# Reading a Nanobody Interface: Binder Mutations Against YneQ

The target was YneQ, a protein from Bacillales; the chain used here may be only one of its domains. The binder was a nanobody, a single antibody domain that contacts its target mainly through three loops, CDR1 to CDR3. The structures were modelled, and the verdicts express predicted interface quality; nothing here has been confirmed by experiment.

Target sequence: MAFGIKKEELNLWKAVVASGEVALLTHYWYDERFPQYNTVTKAGCSNRQKLIRWGKSHGLKEEWLHERECFPHFDLIGKQEEEIVQIERKSNNAVLINGIK

Starting binder sequence: QVKLQESGGGLVQPGGSLRLSCASSVPLSSDWNVGWYRQAPGKQRELVAGIYDRGIIKYADSVKGRFTISRDDAKNTVFLQMNSLTTEDTAVYYCNAAVIYYSRIDSYWGQGTQVTVSS

Here is the predicted structure of the unmutated complex.
């Protein structure tokens, strides 16, 4: 269950995504089955093909893409979320909106 | 598809012990979180004990020191040893197995086994 997004961070994420960049927004999330994890990271981009290519570089499959909201995005959870956020902190291929992770 | 079957419940006197078993229809790798949950009448389901990836084990405060969770991967079985039982432990006990794989969650529940602690 996701919570704790600041309005300003969400608006910034939307603006960066709309500009055609891959943007990552991390917010709190809780599921009692996974108490060792407390965040989810939304990775989005208005350019669907750019997002798919970015996702494949991290092992994400195209079929995991969510397209029902205003922008295509991946929802990243668990060990892979931690690994991807750490990689992107160093590589600067995506814009990290906040520093929760 | 994973199927989970709980067993070992029953009626027991206060101070007694029970050992619950949860058999999985398929092997579960260490990436799977496995756990025991319980639901008493009129209450929300609550975590009792869990074994999580990276070797993390967690217990509800109300059962610490009395209950022990373990898994036997050769038997595809998760156990809950329950000692020093009280009437407050009366509930249906459920087994859960769940895994996160990138952006997807798979989760399975057993049908539950009744534990009744009564003098």
């Amino acid at each position: 269950m996701a919570f704790g997004i600041k309005k300003e961070e969400l608006n910034l994420w939307k603006a960066v995504v709309a500009s055609g960049e891959v943007a990552l927004l991390t917010h709190y999330w809780y599921d009692e089955r996974f108490p060792q994890y407390n965040t989810v990271t939304k990775a989005g981009c208005s350019n669907r093909q750019k997002l798919i290519r970015w996702g494949k570089s991290h092992g994400l499959k195209e079929e995991w893409l969510h397209e029902r909201e205003c922008f295509p995005h991946f929802d990243l959870i668990g060990k892979q979320e931690e690994e991807i956020v750490q990689i992107e902190r160093k590589s600067n291929n995506a814009v990290l909106i906040n520093g929760i992770k | 598809q994973v199927k989970l079957q709980e067993s070992g419940g029953g009626l027991v006197q206060p101070g007694g012990s029970l050992r619950l078993s949860c058999a999985s229809s398929v092997p579960l790798s260490s990436d799977w979180n496995v756990g025991w949950y319980r639901q008493a009448p009129g209450k929300q389901r609550e975590l009792v004990a869990g074994i999580y990836d990276r070797g993390i084990i967690k217990y509800a405060d109300s059962v610490k020191g009395r209950f022990t969770i373990s898994r036997d991967d050769a038997k595809n079985t998760v156990f809950l040893q329950m000692n020093s039982l009280t009437t407050e432990d009366t509930a249906v006990y459920y087994c859960n197995a769940a895994v996160i794989y990138y952006s997807r969650i798979d989760s399975y529940w057993g049908q539950g086994t009744q534990v009744t602690v009564s003098s």

Residues are numbered sequentially along each chain, not by an antibody scheme. The target site combined a loop running from Asp31 to Tyr37, a strand region around Phe74 to Ile77, and a helix carrying Trp64. It therefore offered aromatic and aliphatic surface beside charged and polar groups. In the starting model, CDR1 and CDR2 of the binder lay over the loop, while CDR3 reached across to Trp64 and the strand.

Each candidate was built on the template, meaning the best design so far, and compared with it.

## 1. Asn33→Ala/Arg54→Glu

In the binder's CDR1, Asn33 packed on the target's Phe34 and hydrogen-bonded to Gln36 and to the backbone of Arg33. Arg54, in CDR2, had no steady contact. Evaluated together, the two mutations gave a binder predicted to bind about as strongly as the template, which was kept. Ala33 packed on target Arg33 and Phe34 but made no hydrogen bonds, and Glu54 only grazed Pro35 and Gln36. Elsewhere, binder Lys58 formed a salt bridge with target Glu32, which may have offset the lost polar contacts.

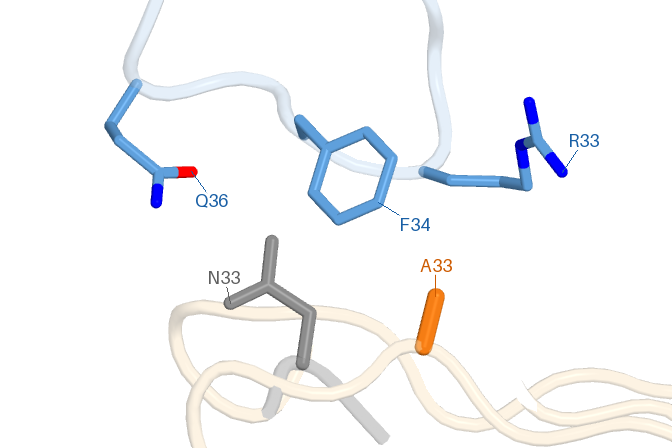
Asn33→Ala in the binder, with the old side chain in gray, the new one in orange and target residues Arg33, Phe34 and Gln36 in blue. In every panel, a dashed line is a polar contact in that particular model; only those that persist from model to model count as bonds in the text.

## 2. Arg54→Phe/Asn96→Thr

Arg54 of the template still lacked a steady target contact, and Asn96 in CDR3 came only marginally close to the target's Arg33. If one had to sum up this pair in a word, the prediction would be "worse", and by a large margin. The template was retained. The model gave no reliable placement for either new side chain, so the contacts do not explain the result, and the two mutations cannot be separated.

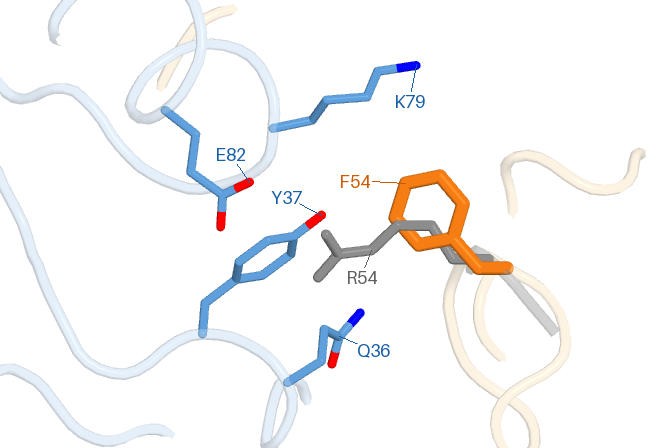
Arg54→Phe in the binder, laid onto the earlier design's pose, with target residues Gln36, Tyr37, Lys79 and Glu82.

## 3. Tyr102→Ser/Ile105→Ala/Ser107→Phe

All three positions lie in CDR3. Tyr102 packed on the target's Gly59, Leu60, Trp64 and Gln80, and its backbone hydrogen-bonded to Ile77 and Gln80. Ile105 packed on Trp29, Phe34 and Ile77, while Ser107 hydrogen-bonded to Arg33. Compared with the template, the triple mutant was predicted to give far looser binding, and it was set aside. None of the new side chains had a dependable modelled position. A likely factor is that Ser102 and Ala105 offer much less surface to a largely hydrophobic area, though the individual effects are unknown.

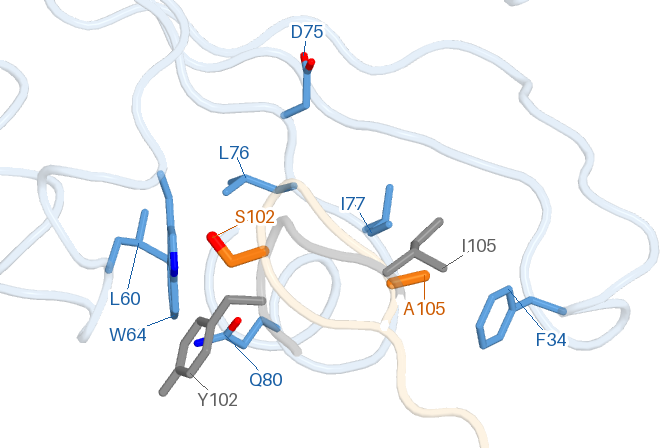
Tyr102→Ser and Ile105→Ala in the binder, with target residues Phe34, Leu60, Trp64, Asp75, Leu76, Ile77 and Gln80.

## 4. Tyr102→Trp/Ile105→Thr

The same two CDR3 residues were changed again, from Tyr102 over the target's Trp64 region and Ile105 against Trp29, Phe34 and Ile77. Assuming the binder acquired both mutations, its complex with the target was expected to be less stable, and the template stood. Trp102 kept the side-chain packing of Tyr102 but lost its backbone hydrogen bonds. Thr105 packed only on Phe34. Threonine is more polar than isoleucine, which probably suits this greasy contact less well, but the pair was not tested apart.

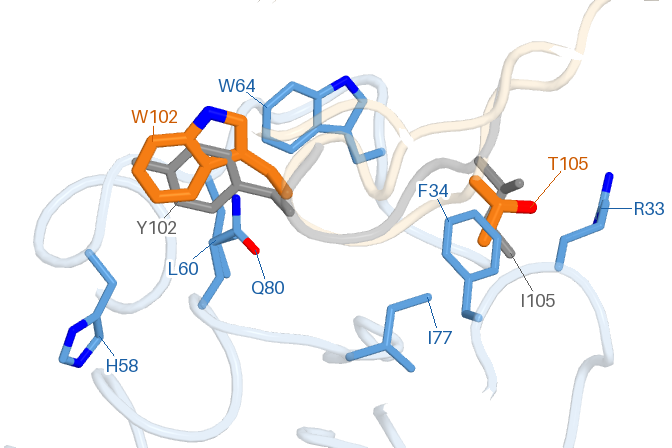
Tyr102→Trp and Ile105→Thr in the binder, with target residues Arg33, Phe34, His58, Leu60, Trp64, Ile77 and Gln80.

## 5. Asn33→Ser/Arg54→Pro

Here CDR1 Asn33, with its contacts to target Arg33, Phe34 and Gln36, was replaced together with the unengaged Arg54 of CDR2. The consequence for complex formation was a predicted gain, and this candidate became the new template. Ser33 kept the hydrogen bond to the backbone of target Arg33 but gave up the other contacts; Pro54 touched nothing steadily. Nearby, binder Asp53 formed a salt bridge with target Lys79, and Tyr52 packed on Arg33 as well as Pro35. The new salt bridge may have contributed, but neither mutation can claim the gain alone.

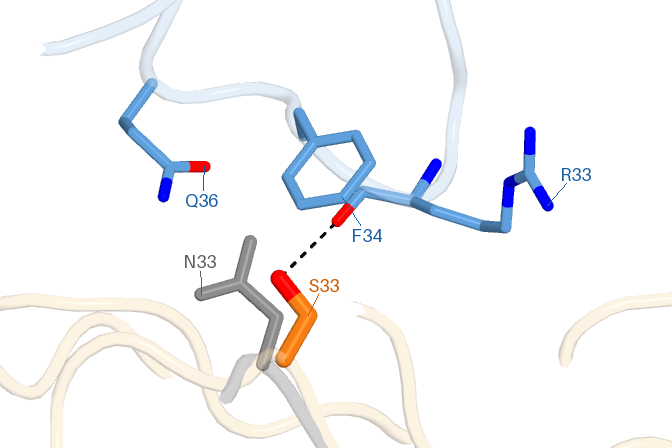
Asn33→Ser in the binder, with target residues Arg33, Phe34 and Gln36.

## 6. Ile56→Lys/Tyr102→Leu/Ile105→Thr

In the new template, CDR2 Ile56 lay only at the fringe of target Gln36. Tyr102 and Ile105 retained the CDR3 contacts described earlier. On this target, the triple mutant was a probable impairment, and the template was unchanged. Lys56 found no steady contact, Leu102 packed only on Trp64 and Gln80, and Thr105 only on Phe34. The likely reason is reduced packing in CDR3, shared between two mutations that this candidate cannot disentangle.

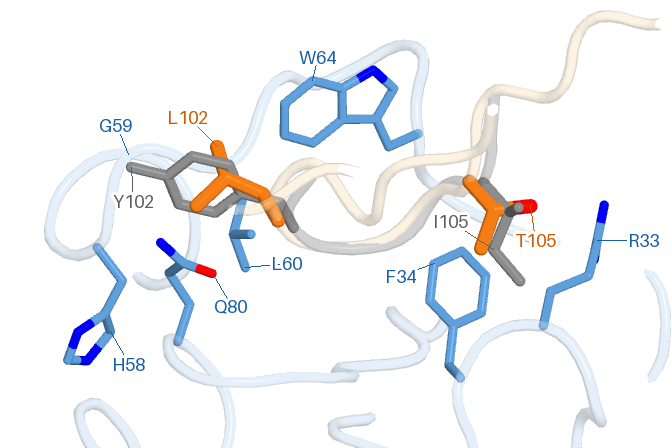
Tyr102→Leu and Ile105→Thr in the binder, with target residues Arg33, Phe34, His58, Gly59, Leu60, Trp64 and Gln80.

## 7. Ser103→Leu

Ser103, near the tip of CDR3, made only slight contact with the target's Trp64 and Asp75. Evaluated alone, Ser103→Leu gave a binder predicted to bind about as strongly as the template, which therefore remained in place. Leu103 packed on Leu60, Trp64, Phe74, Leu76 and Gln80, a good match for a nonpolar side chain. In the same model, however, Asp53 lost its salt bridge with target Lys79 and its backbone hydrogen bond to Gln36, and Lys58 lost its packing on Pro35. These losses may have cancelled the local benefit.

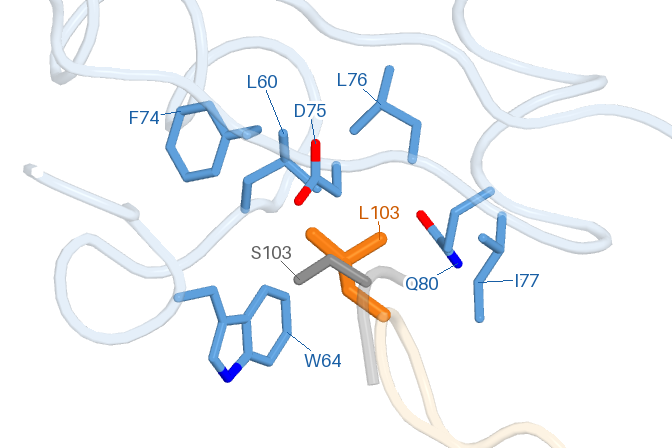
Ser103→Leu in the binder, with target residues Leu60, Trp64, Phe74, Asp75, Leu76, Ile77 and Gln80.

## 8. Tyr52→Pro/Ile105→Tyr

CDR2 Tyr52 packed on the target's Arg33 and Pro35, while CDR3 Ile105 sat against Trp29, Phe34 and Ile77. In a word, the predicted effect of changing both was "worse", and severely so; the template was kept. Neither replacement had a trustworthy modelled position. Proline lacks the aromatic ring that tyrosine had laid on the loop, and Tyr105 is bulkier and more polar than isoleucine. Either change could plausibly have done the harm.

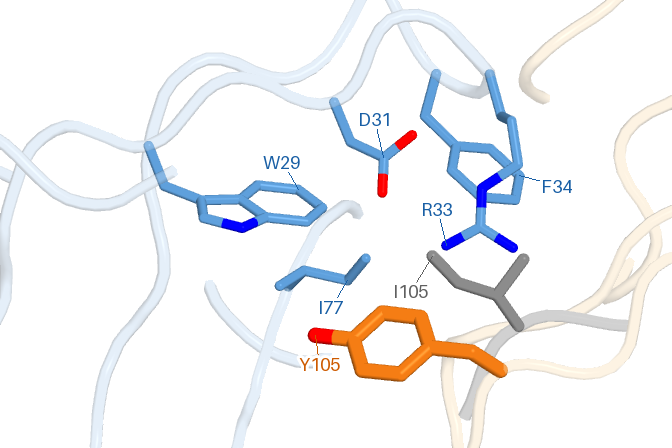
Ile105→Tyr in the binder, with target residues Trp29, Asp31, Arg33, Phe34 and Ile77.

## 9. Asp53→His/Ile100→Phe

CDR2 Asp53 paired with the target's Lys79 through a salt bridge, and its backbone hydrogen-bonded to Gln36. CDR3 Ile100 packed on Phe34, Tyr37, Ile77 and Gly78. Compared with the template, the double mutant was predicted to produce far looser binding, and it was not adopted. The model could not place either new side chain with confidence. Histidine cannot supply aspartate's negative charge opposite Lys79, a probable cost, although the larger Phe100 may have mattered just as much.

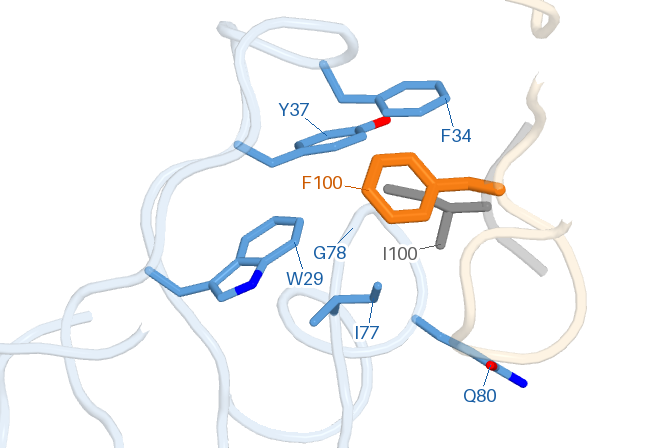
Ile100→Phe in the binder, with target residues Trp29, Phe34, Tyr37, Ile77, Gly78 and Gln80.

## 10. Tyr102→Phe

This single mutation removed only the hydroxyl group of CDR3 Tyr102, which packed on the target's Gly59, Leu60, Trp64 and Gln80. Assuming the binder acquired it, the complex was expected to be about as stable as before, so the template did not change. Phe102 kept all the packing and the backbone pairing with Ile77, losing only the backbone hydrogen bond to Gln80. The aromatic ring, rather than the hydroxyl, probably supplied most of the side chain's value here.

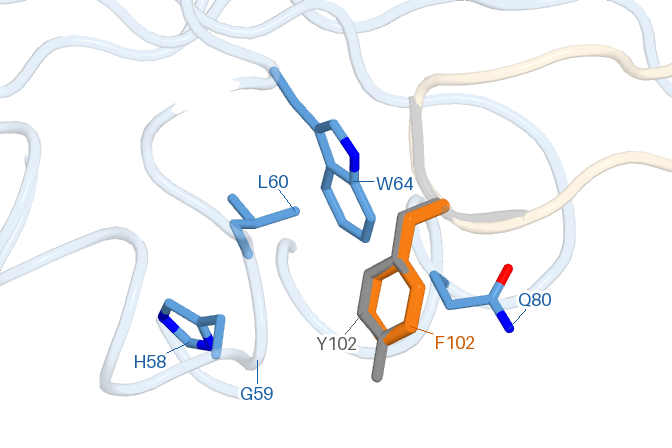
Tyr102→Phe in the binder, with target residues His58, Gly59, Leu60, Trp64 and Gln80.

## 11. Ser33→Glu/Tyr52→Pro/Tyr101→Asn

Binder Ser33 hydrogen-bonded to the backbone of target Arg33, Tyr52 packed on Arg33 and Pro35, and CDR3 Tyr101 packed on Trp64. The consequence of replacing all three was a large predicted loss, and the template was carried on intact. No dependable placement emerged for any of the new residues. Two aromatic side chains had been removed at once, which probably weakened packing on both sides of the site, but the share owed to each mutation is unknown.

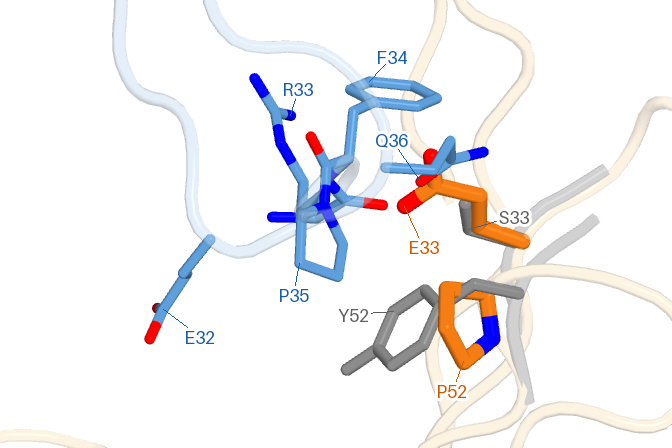
Ser33→Glu and Tyr52→Pro in the binder, laid onto the earlier design's pose, with target residues Glu32, Arg33, Phe34, Pro35 and Gln36.

## 12. Ile105→Gly

Ile105 was now changed by itself, removing the CDR3 side chain that packed on target Trp29, Phe34 and Ile77. On this target, the mutation was a probable and severe impairment, and the template was retained. Gly105 made no steady contact, and neighboring Ile100 also lost its packing on Tyr37 and Gly78. Because nothing else was altered, the predicted loss belongs to this position. Glycine has no side chain with which to fill the hydrophobic contact, the likeliest explanation.

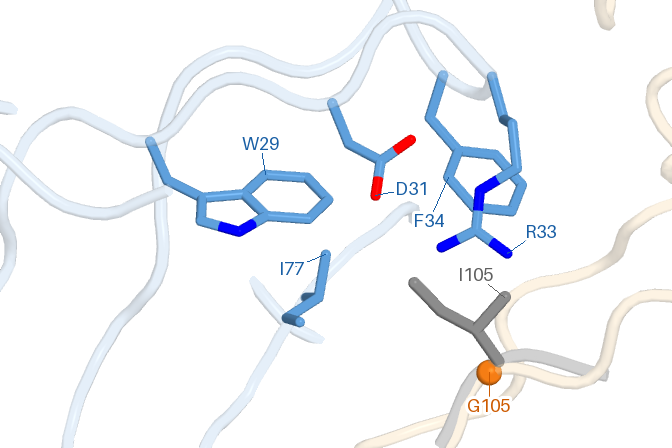
Ile105→Gly in the binder, with target residues Trp29, Asp31, Arg33, Phe34 and Ile77.

## 13. Pro54→Arg/Ser103→Leu/Asp106→Tyr

Pro54 and CDR3 Asp106 had no steady target contact, and Ser103 made only a slight one. Evaluated together, the three mutations gave a binder predicted to bind more strongly than the template, and it became the new one. Arg54 packed on the target's Gln36, hydrogen-bonded to that residue's backbone and formed a salt bridge with Glu82. Leu103 packed on Leu60, Trp64 and Leu76, while Tyr106 touched nothing steadily. Opposite charges at Arg54 and Glu82 offer a plausible reason. Ser103→Leu had been neutral alone on the same template, but the other two mutations were not isolated.

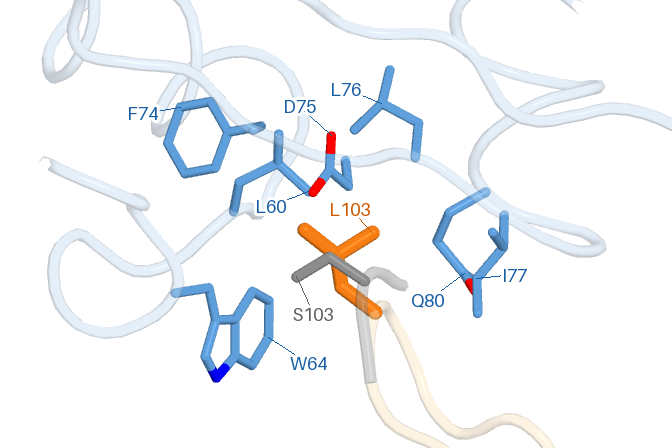
Ser103→Leu in the binder, with target residues Leu60, Trp64, Phe74, Asp75, Leu76, Ile77 and Gln80.

## 14. Tyr102→Arg

In this template, CDR3 Tyr102 packed on the target's Trp64 and Gln80. Summed up in a word, the predicted effect of replacing it with arginine was "better", and the mutation was carried forward. Arg102 packed on Trp64 alone. Elsewhere, binder Ala98 regained packing on Arg33 and Phe34, and Ser107 a hydrogen bond to Arg33, while some contacts of Asp53, Leu103 and Ile105 disappeared. Arginine's long side chain can still cover an aromatic ring, but the contacts do not fully explain why it surpassed tyrosine.

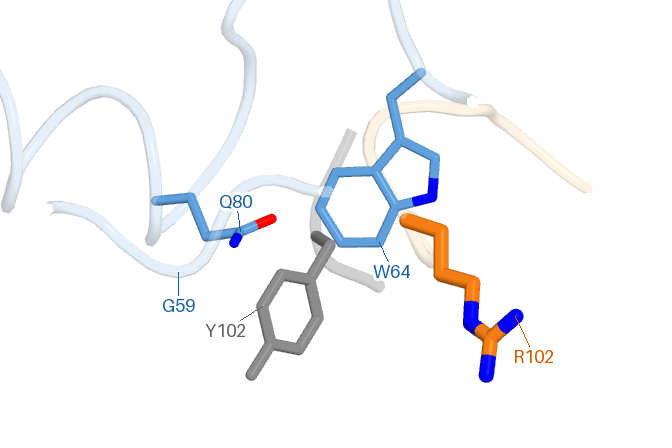
Tyr102→Arg in the binder, with target residues Gly59, Trp64 and Gln80.

## 15. Tyr52→Asn/Ile56→Trp

Both mutations fell in CDR2, where Tyr52 packed on the target's Arg33 and Pro35, and Ile56 on Pro35 and Gln36. Compared with the template, the pair was predicted to produce far looser binding, and it was dropped. Asn52 hydrogen-bonded to Gln36 but no longer packed on the loop, and Trp56 kept only Pro35. Arg54 also lost its salt bridge with target Glu82. Exchanging an aromatic residue for a small polar one probably cost packing, though Trp56 may share the blame.

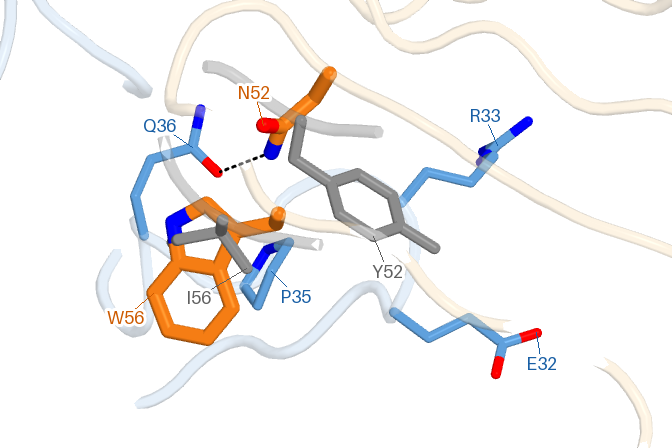
Tyr52→Asn and Ile56→Trp in the binder, with target residues Glu32, Arg33, Pro35 and Gln36.

## 16. Ala98→His/Arg104→Leu/Ser107→Arg

These CDR3 mutations replaced Ala98, packed on the target's Arg33 and Phe34; Arg104, which only skirted Ile77; and Ser107, hydrogen-bonded to Arg33. Assuming the binder acquired all three, the complex was expected to be far less stable, so the template remained. The modelled positions of the new side chains were not reliable. Arg107 would bring a second positive charge near target Arg33, a likely source of repulsion, but the contributions cannot be divided.

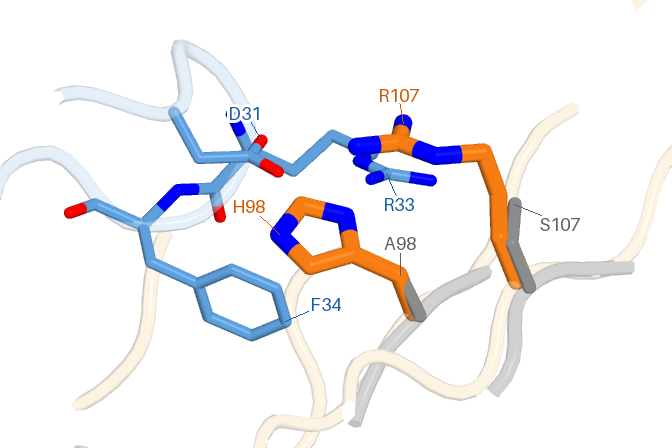
Ser107→Arg and Ala98→His in the binder, laid onto the earlier design's pose, with target residues Asp31, Arg33 and Phe34.

## 17. Arg54→His/Ile56→Pro

CDR2 Arg54 held the target's Gln36 and its salt bridge with Glu82, while neighboring Ile56 packed on Pro35 and Gln36. The consequence of changing both was a large predicted loss, and neither mutation was kept. His54 only skimmed Tyr37, and Pro56 had no steady contact. Asp53 gained contacts with Phe34, Gln36 and Tyr37, evidently without compensating. Histidine is shorter than arginine and less reliably charged, which probably helps explain the lost salt bridge; the effect of Pro56 remains mixed in.

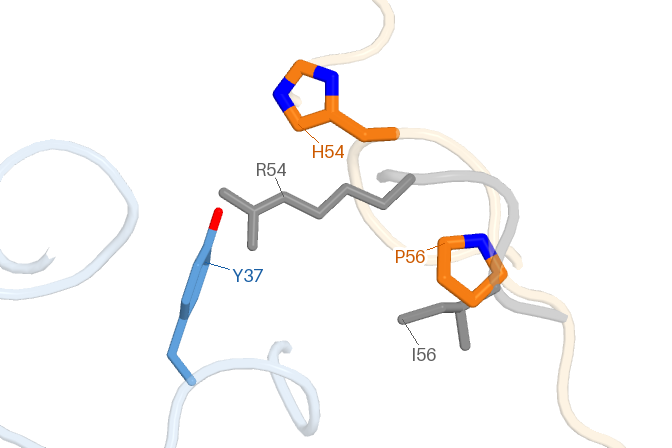
Arg54→His and Ile56→Pro, with the old binder laid onto the new pose and target residue Tyr37.

## 18. Ser33→Pro/Arg54→Asn/Lys58→Arg

Ser33 hydrogen-bonded to the backbone of target Arg33, Arg54 engaged Gln36 and Glu82, and CDR2 Lys58 packed on Pro35. On this target, the triple mutant was a probable and severe impairment, leaving the template in place. Pro33 packed on Arg33 and Phe34 without the hydrogen bond, Asn54 had no steady contact, and Arg58 made only passing ones. Ile56 lost its packing too. Asn54 lacks the charge needed to pair with Glu82, one likely contributor among three.

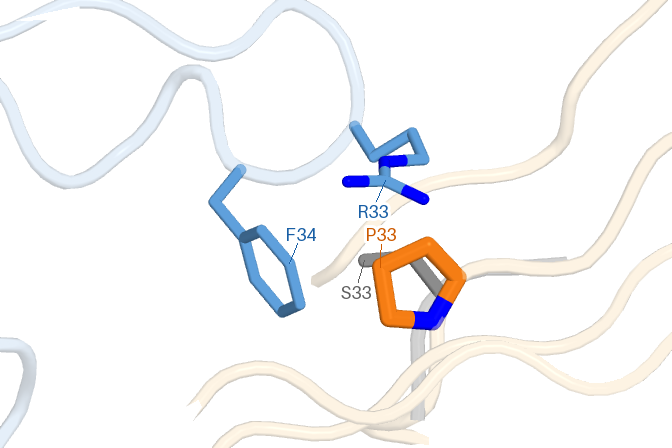
Ser33→Pro in the binder, with target residues Arg33 and Phe34.

## The best design

The template from candidate 14 remained the overall best and was predicted to be far better than the starting design. It differs from the start by Asn33→Ser, Tyr102→Arg, Ser103→Leu and Asp106→Tyr. Position 54 had returned to its original arginine, which engaged the target only in the later setting.

Final binder sequence: QVKLQESGGGLVQPGGSLRLSCASSVPLSSDWSVGWYRQAPGKQRELVAGIYDRGIIKYADSVKGRFTISRDDAKNTVFLQMNSLTTEDTAVYYCNAAVIYRLRIYSYWGQGTQVTVSS

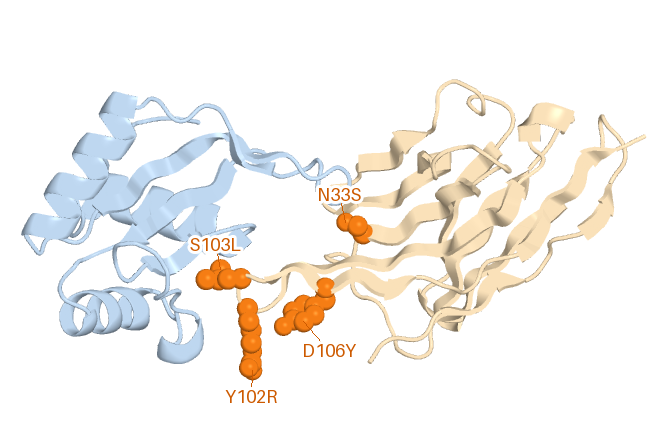
The whole final complex, with the target in pale blue, the binder in pale orange and side chains that differ from the start as orange spheres.

## What this target wants from a binder

The predictions favor a hydrophobic anchor at binder position 105, against target Trp29 and Phe34. Isoleucine served best; glycine alone was severely unfavorable, and alanine, threonine and tyrosine appeared only in losing combinations. At position 102, a side chain able to cover target Trp64 is favored: arginine improved the later template, while phenylalanine matched tyrosine in an earlier one. Leucine at 103 suits the nonpolar surface nearby, but its benefit alone was neutral.

In CDR2, the predictions favor arginine at 54 when it can reach target Gln36 and Glu82, tyrosine at 52 over Arg33 and Pro35, and isoleucine at 56 beside Pro35 and Gln36. Replacements at 52 and 56 always accompanied losses, but never alone, so their separate costs are uncertain. Serine at 33 is a sound small polar choice facing the backbone of target Arg33, with the same caution about combined mutations.

Ala98, Ile100 and Ser107 complete the CDR3 contacts and are best left alone on present evidence, as is Lys58 in CDR2. The main things to avoid are lost hydrophobic cover at 105, loss of the positive charge at 54 once it is paired with Glu82, and added positive charge near target Arg33. Tyr106 has no steady contact, so its role remains unexplained.